Substitutions in a minibinder against a PD-(D/E)XK nuclease domain-containing protein

The target is a PD-(D/E)XK nuclease domain-containing protein.

Target sequence: MDRPQGNIANSSGTVLEQNVVSTFKAKGFEVVKYSFWEKNKNKYGGELILKNVPFESIYGHKAYTEFLLKSKKYNLEIRIECKWQQSPGSVDEKLPYLYLNCVESMLENHIIIIIDGGGYKEGALKWIKESARTRKYQNSNMKNIQIMNIVEFMTWANNNF

Starting binder sequence: QRRRSSSSSSSSFLRNLSDLLDEFRQQMPTMSDEEVYRFLRRFFRSVRGVTFSPEDQREIDEIMAELLRLLIQRDDLQEERRRQ

Structure prediction before any mutation:
């Protein structure tokens, strides 16, 4: 039995994921696995946070982000990726790879990357924030890519929903 | 002496990635943003469809870290030139 029951005590990416879920459940969004929603879209309303959302990476592999926020009321679709790192030494999370996937591979034009945990190097965070802010390499699709920590995300959600 | 009988794509793609990274290291100070973008596409597409072993993944992680370091270095050089 693997059903999450809201008591996952893992300190890795689960903390960010649980924060996103709790935030949007409190705002009336229904939490659904993408694979369930995809098979029977008519069963679900217009205010959704979809989990485990596929895309084809620039490597040609099937990959997933944590969420896709869909709202008919606000007329938006926002892809949400969660990155949690508490310790230094993992710049190899491949921020250039992640950024290029946002630009070229993910279908949505609005993407939020939640980065927290305190372990990312300052130069790496600066690089991806500046790349997103200046829309670096976005020649064919102009996208809104936002980099936030969890506090900024919660503030953004409260201001917009 | 060890004969290179490893004709597997994993071995050859790592050499190719390392060669691309060396090319970028040498050329990036004078590259335009468009040229950097085209390089990044070439770089990531060169491993399109390749399945990484755990050993390959460790070396790829190091290559990716170096790529990021060079991208940061190149951006710093471009900013300094704009101010001068």
């Amino acid at each position: 039995m693997d059903r999450p029951q809201g008591n996952i005590a893992n300190s890795s990416g689960t903390v960010l994921e649980q924060n996103v879920v709790s935030t949007f459940k409190a705002k009336g969004f229904e939490v659904v696995k993408y694979s369930f929603w995809e098979k029977n879209k008519n069963k679900y309303g217009g205010e959704l946070i979809l989990k485990n959302v596929p895309f084809e990476s620039i490597y040609g592999h099937k990959a997933y982000t944590e969420f896709l926020l869909k709202s008919k009321k606000y007329n938006l679709e926002i892809r949400i990726e969660c990155k949690w790192q508490q310790s230094p030494g993992s710049v190899d999370e491949k921020l250039p790879y992640l950024y290029l996937n946002c630009v070229e591979s993910m279908l949505e034009n609005h993407i939020i990357i939640i980065i927290d945990g305190g372990g990312y190097k300052e130069g790496a965070l600066k690089w991806i924030k500046e790349s997103a802010r200046t829309r670096k390499y976005q020649n064919s699709n102009m996208k809104n890519i936002q980099i936030m920590n969890i506090v900024e995300f919660m503030t953004w959600a409260n201001n917009n929903f | 002496q060890r004969r290179r009988s490893s004709s597997s794509s994993s071995s050859s793609f790592l050499r190719n990635l390392s060669d691309l990274l060396d090319e970028f290291r040498q050329q990036m100070p004078t590259m335009s943003d468009e040229e950097v973008y085209r390089f990044l596409r070439r770089f990531f597409r060169s491993v399109r469809g390749v399945t990484f072993s755990p050993e390959d993944q460790r070396e790829i992680d190091e290559i990716m870290a170096e790529l990021l370091r060079l991208l940061i270095q190149r951006d710093d050089l471009q900013e300094e030139r704009r101010r001068q």

All structures and outcomes here are computed, so prediction, not experiment, decides how each variant ranks.

The starting binder is the first template. The substitution L40->F replaces a leucine lying against target L100 and Y137. It is predicted to enhance affinity, and the variant becomes the template. F40 touches only target L100, but the pose shifts, bringing binder I60 and D61 to target Y59. The gain may come from that repositioning.

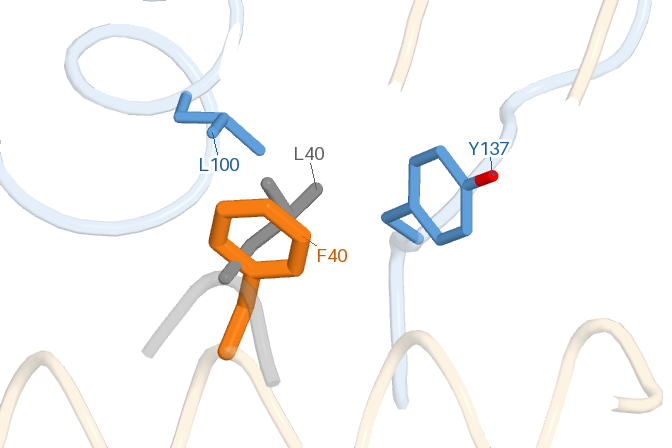
L40->F beside target L100 and Y137, with the old side chain gray, the new one orange and target residues blue. In every panel, a dashed line is a polar contact in that particular model; the description keeps to bonds found in a majority of the models.

M64->K changes a methionine resting on target Y59. Binding drops, according to the model, and the template stays. K64 still meets that tyrosine, but binder I60 and D61 lose their hold on it, which may outweigh contacts gained elsewhere.

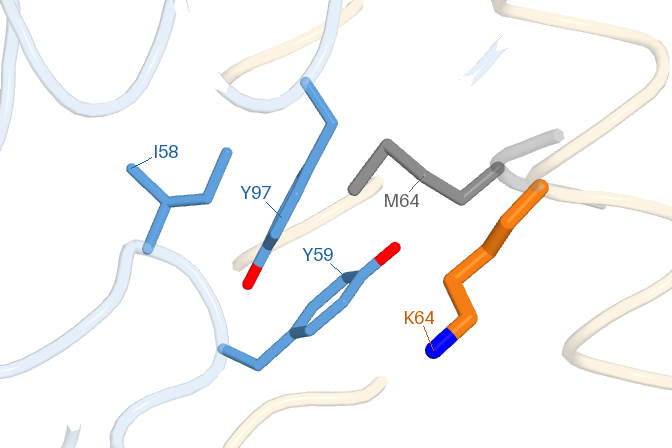
M64->K with target I58, Y59 and Y97.

Y37->R, M64->K and L68->Y come together. Binder Y37 touches target Y137 and N139, binder M64 touches target Y59, and binder L68 touches target E93, P96 and Y97. When all three are introduced, the modelled complex is tighter, and all enter the template. Y68 keeps the leucine's partners and adds a hydrogen bond to target Y59, while R37 retains target Y137. The new hydroxyl is a plausible contributor, especially as M64->K alone ranks worse, but no variant isolates it.

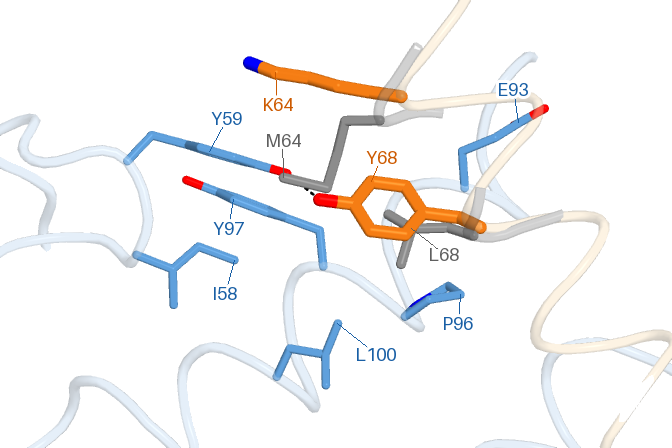
L68->Y and M64->K with target Y59, E93, P96 and Y97.

F43->W enlarges a ring that now leans on target Y59. Predicted affinity comes out even with the template, which keeps F43. The tryptophan holds the contact and adds a hydrogen bond to the same tyrosine, so an extra bond need not bring a gain.

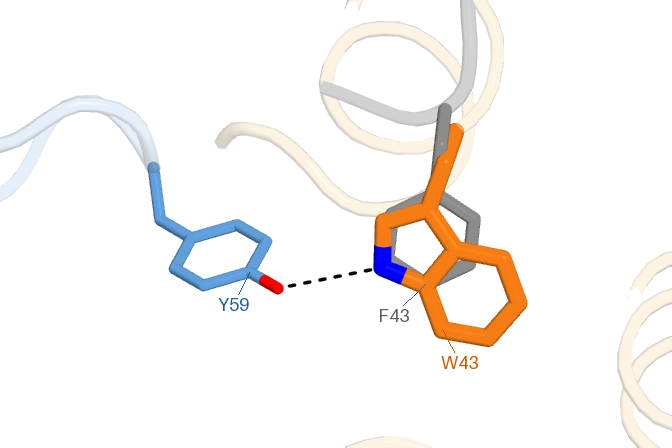
F43->W beside target Y59.

F43->L swaps that same ring against target Y59 for a branched side chain. With leucine in place, the binder is predicted to underperform the template. L43 hardly reaches the tyrosine. Since phenylalanine and tryptophan both serve, the position probably needs the reach of an aromatic ring.

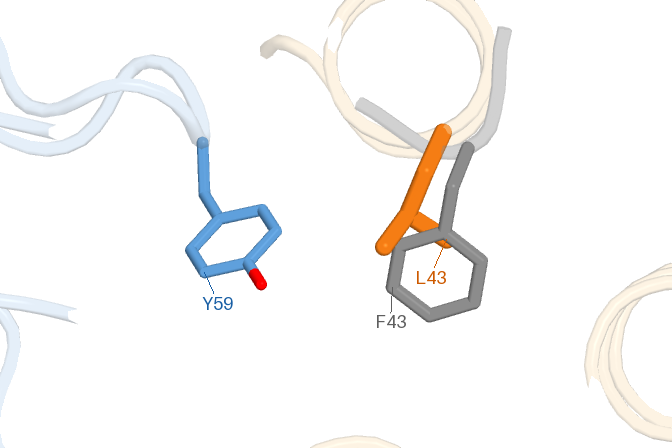
F43->L beside target Y59.

F40->L returns a residue touching target L100 to its starting identity. This likely favors complex formation, by a large predicted margin, and the variant becomes the template. L40 reaches both target L100 and Y137. Binder D75 and E79 gain salt bridges to target K136 and K126, respectively, and binder L71 gains a backbone hydrogen bond to target W127. The opposite swap helps in the starting binder, so the preferred side chain apparently depends on the substitutions around it.

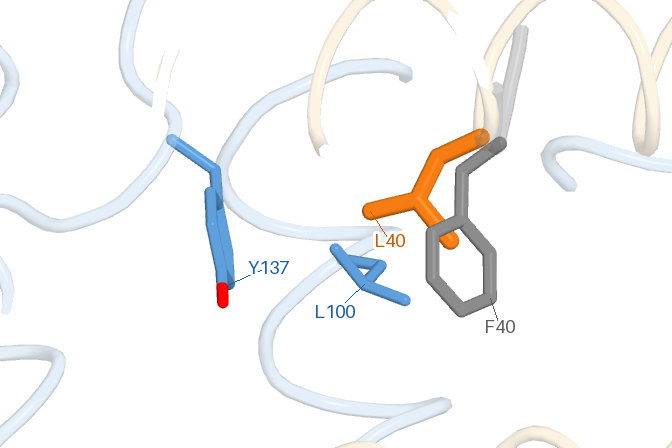
F40->L with target L100 and Y137.

S9->G, F44->R and D76->E are combined. Of the old residues, only F44 has steady partners, target I58, Y59 and L100. The set is predicted to preserve affinity and is not carried forward. R44 gives up target L100 and forms a salt bridge with target E104, while binder R41 loses its own. One bridge may simply replace the other.

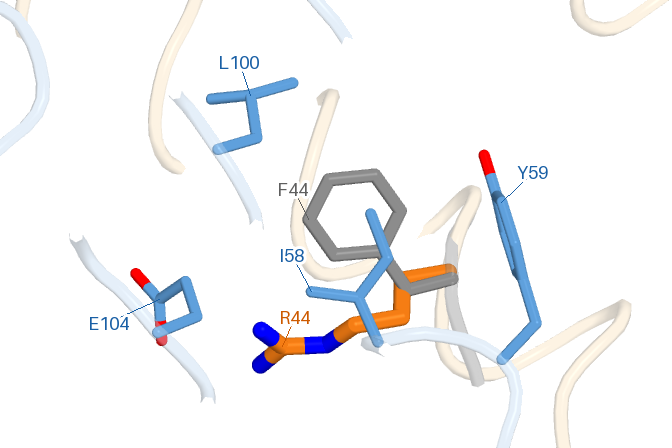
F44->R with target I58, Y59, L100 and E104.

E66->R reverses the charge of a residue with no lasting target contact. Modelled binding holds steady, leaving the template as it is. The arginine finds no partner either, which probably explains the tolerance.

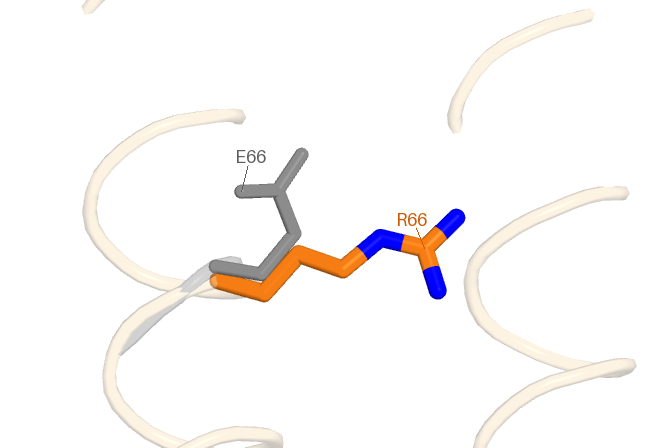
E66->R, with no target residue near enough to draw.

Q1->M alters the binder's first residue, which lies clear of the target. With this change the computed complex is no different, and Q1 stays. The methionine also remains outside the interface.

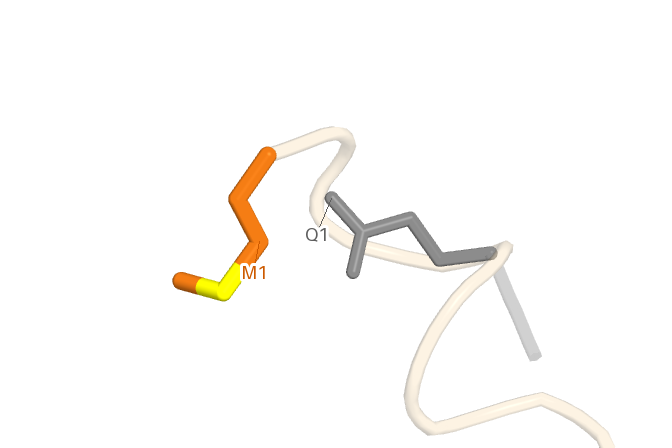
Q1->M, with the old binder laid onto the new pose and no target residue in range.

D22->S removes a charge from the binder's first helix, at a site without a target partner. Expected affinity comes out level, and the template is unchanged. The serine likewise engages nothing on the target.

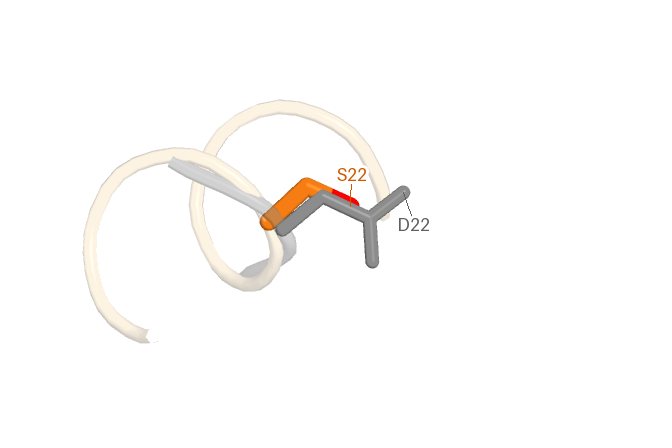
D22->S, with no target residue nearby.

V47->Y replaces a small side chain nestled against target Y59. With tyrosine in place, the binder falls short of the template in the prediction. Y47 keeps that contact and also reaches target H61. The contacts do not explain the loss, though the larger ring may fit less comfortably.

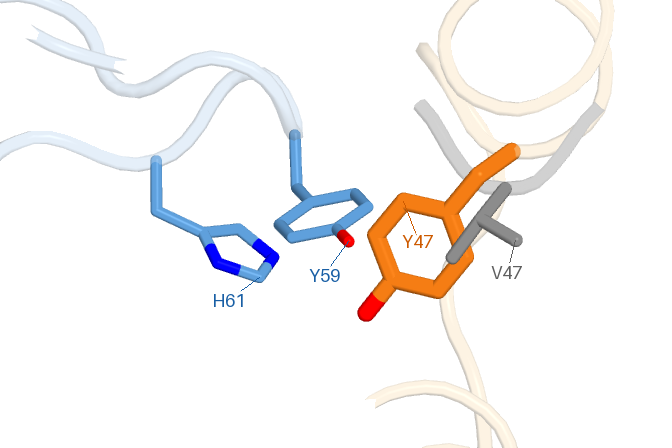
V47->Y with target Y59 and H61.

L20->M changes a first-helix leucine that makes no consistent contact with the target. It is expected to leave complex formation unaffected, and L20 stays. The methionine seems equally uninvolved.

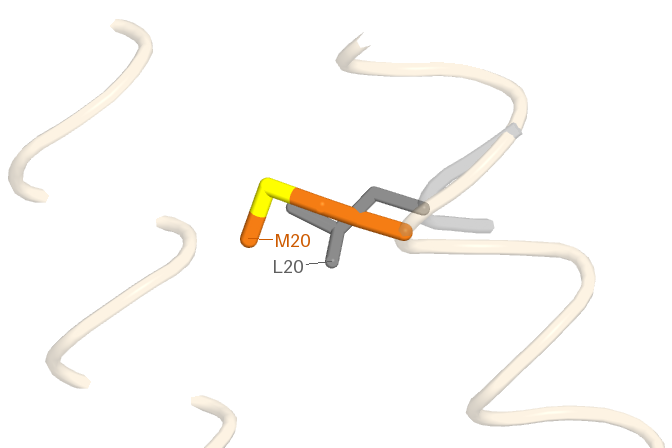
L20->M, with no target residue close enough to show.

Q27->R adds a charge at another first-helix position lacking a target partner. It is predicted to preserve affinity and is not adopted. R27 makes no stable contact, consistent with this helix lying away from the interface.

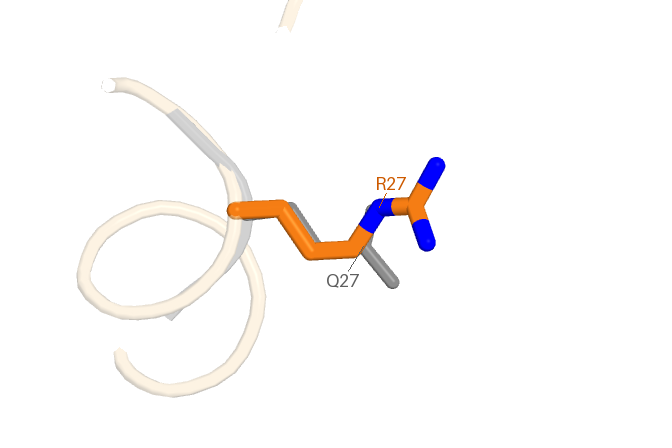
Q27->R, with no target residue in range.

E79->Q neutralizes a glutamate that forms a salt bridge with target K126. Binding holds steady in the model, and the template keeps E79. The glutamine hydrogen-bonds to the same lysine, suggesting that the charge is dispensable here.

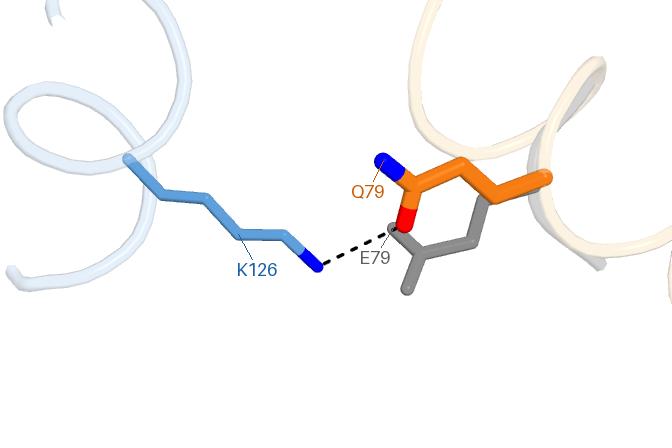
E79->Q beside target K126.

Y68->M, L71->D and Q78->M are made together. Binder Y68 hydrogen-bonds to target Y59 and covers target E93, P96 and Y97. Binder L71 sits against target W127 and Y137, and binder Q78 grazes target K136. When these are introduced, the predicted complex is far weaker, and the template stays. No reliable pose emerges, so new contacts cannot be read. Losing the ring and placing a charge against aromatic residues are both plausible causes, but their effects cannot be separated.

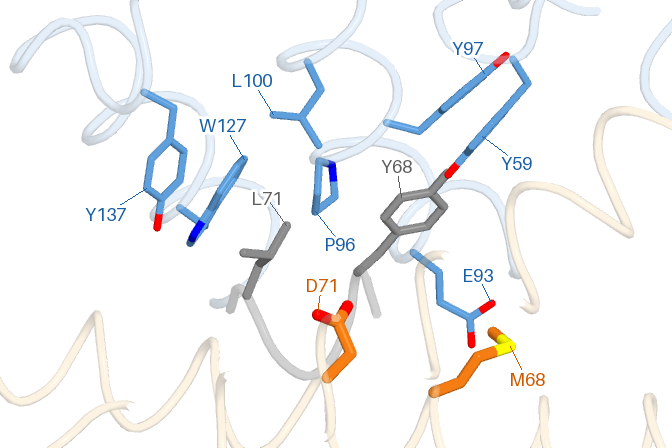
Y68->M and L71->D laid onto the template's pose, with target Y59, E93, P96, Y97, W127 and Y137.

K64->E reverses the charge of a lysine lying along target Y59. Computed affinity comes out far behind the template's. E64 hydrogen-bonds to that tyrosine and forms a salt bridge with target K94. However, binder F43 loses its contact with target Y59, and binder Y68 loses its hydrogen bond to it. The glutamate may be displacing more valuable interactions than it makes.

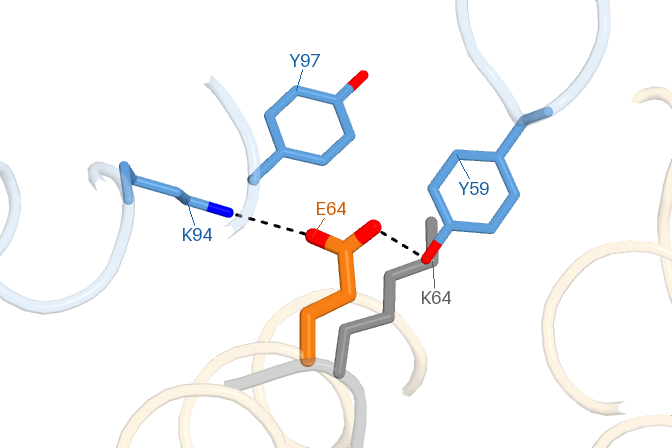
K64->E with target Y59, K94 and Y97.

V36->T, Y68->F and D75->G form another set. Binder V36 touches target Y137, binder Y68 hydrogen-bonds to target Y59, and binder D75 bonds to target W127 and K136. With these in place, the binder is predicted to underperform the template by a wide margin. Its placement on the target is too uncertain to interpret. The missing hydroxyl, the added polarity at position 36 or a helix-loosening glycine in place of the aspartate could each contribute.

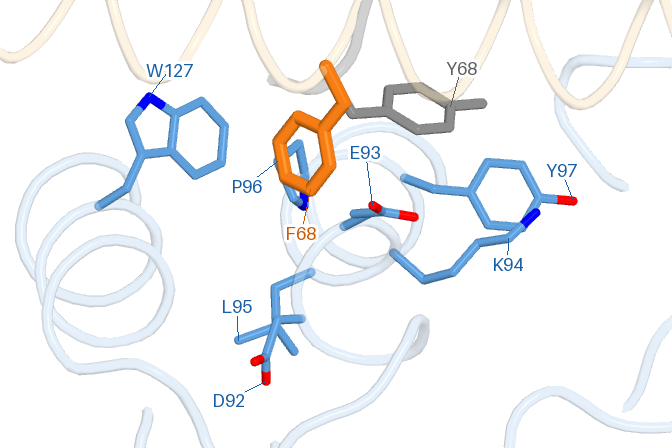
Y68->F laid onto the template's pose, with target D92 through Y97 and W127.

R48->H changes a loop arginine that forms a salt bridge with target E56, hydrogen-bonds to the backbone of target S57 and I58, and lies over target Y59 and G60. The prediction is that this strongly disfavors complex formation, and it yields no dependable pose. Histidine, shorter and mostly uncharged, probably cannot reproduce that network.

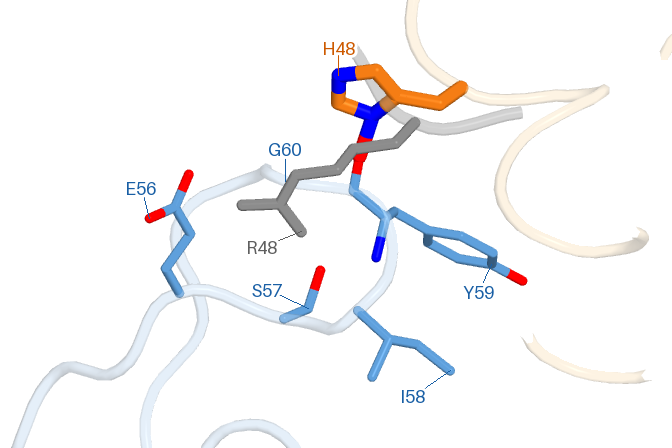
R48->H with target E56, S57, I58, Y59 and G60.

The best design overall is the template established by F40->L. It differs from the start by Y37->R, M64->K and L68->Y, and is predicted to bind far better, with a confidently modelled interface.

Final binder sequence: QRRRSSSSSSSSFLRNLSDLLDEFRQQMPTMSDEEVRRFLRRFFRSVRGVTFSPEDQREIDEIKAELYRLLIQRDDLQEERRRQ

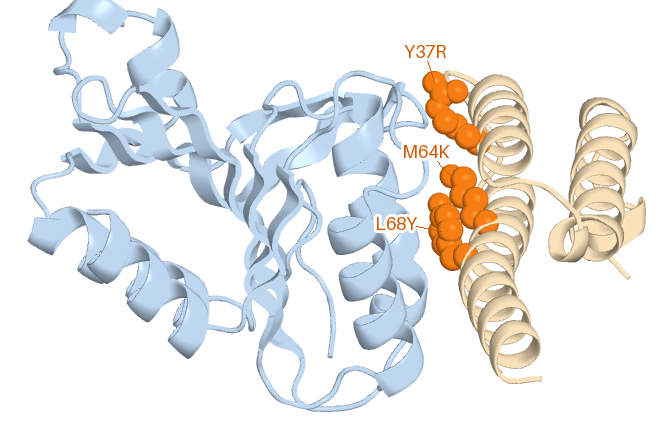
The final complex, with the target pale blue, the binder pale orange and side chains that differ from the start as orange spheres.

The predictions favor a binder whose second and third helices, with the loop between them, surround target Y59. That means an aromatic ring at binder position 43, a compact valine at 47, an arginine at 48 to grip the target loop and, on evidence from combined substitutions, a tyrosine at 68. In this setting leucine is preferred at binder position 40, against target L100 and Y137. Hydrophobic binder L71 and I72 cover target W127, while binder R41 and D75 pair with target E104 and K136, though none of these is tested alone.

The predictions argue against glutamate at binder position 64, leucine at 43, tyrosine at 47 and histidine at 48, and against combined changes that remove Y68 along with L71 or D75. The substitutions tried away from the interface make little difference, and an added contact is a poor guide unless the arrangement around target Y59 survives it.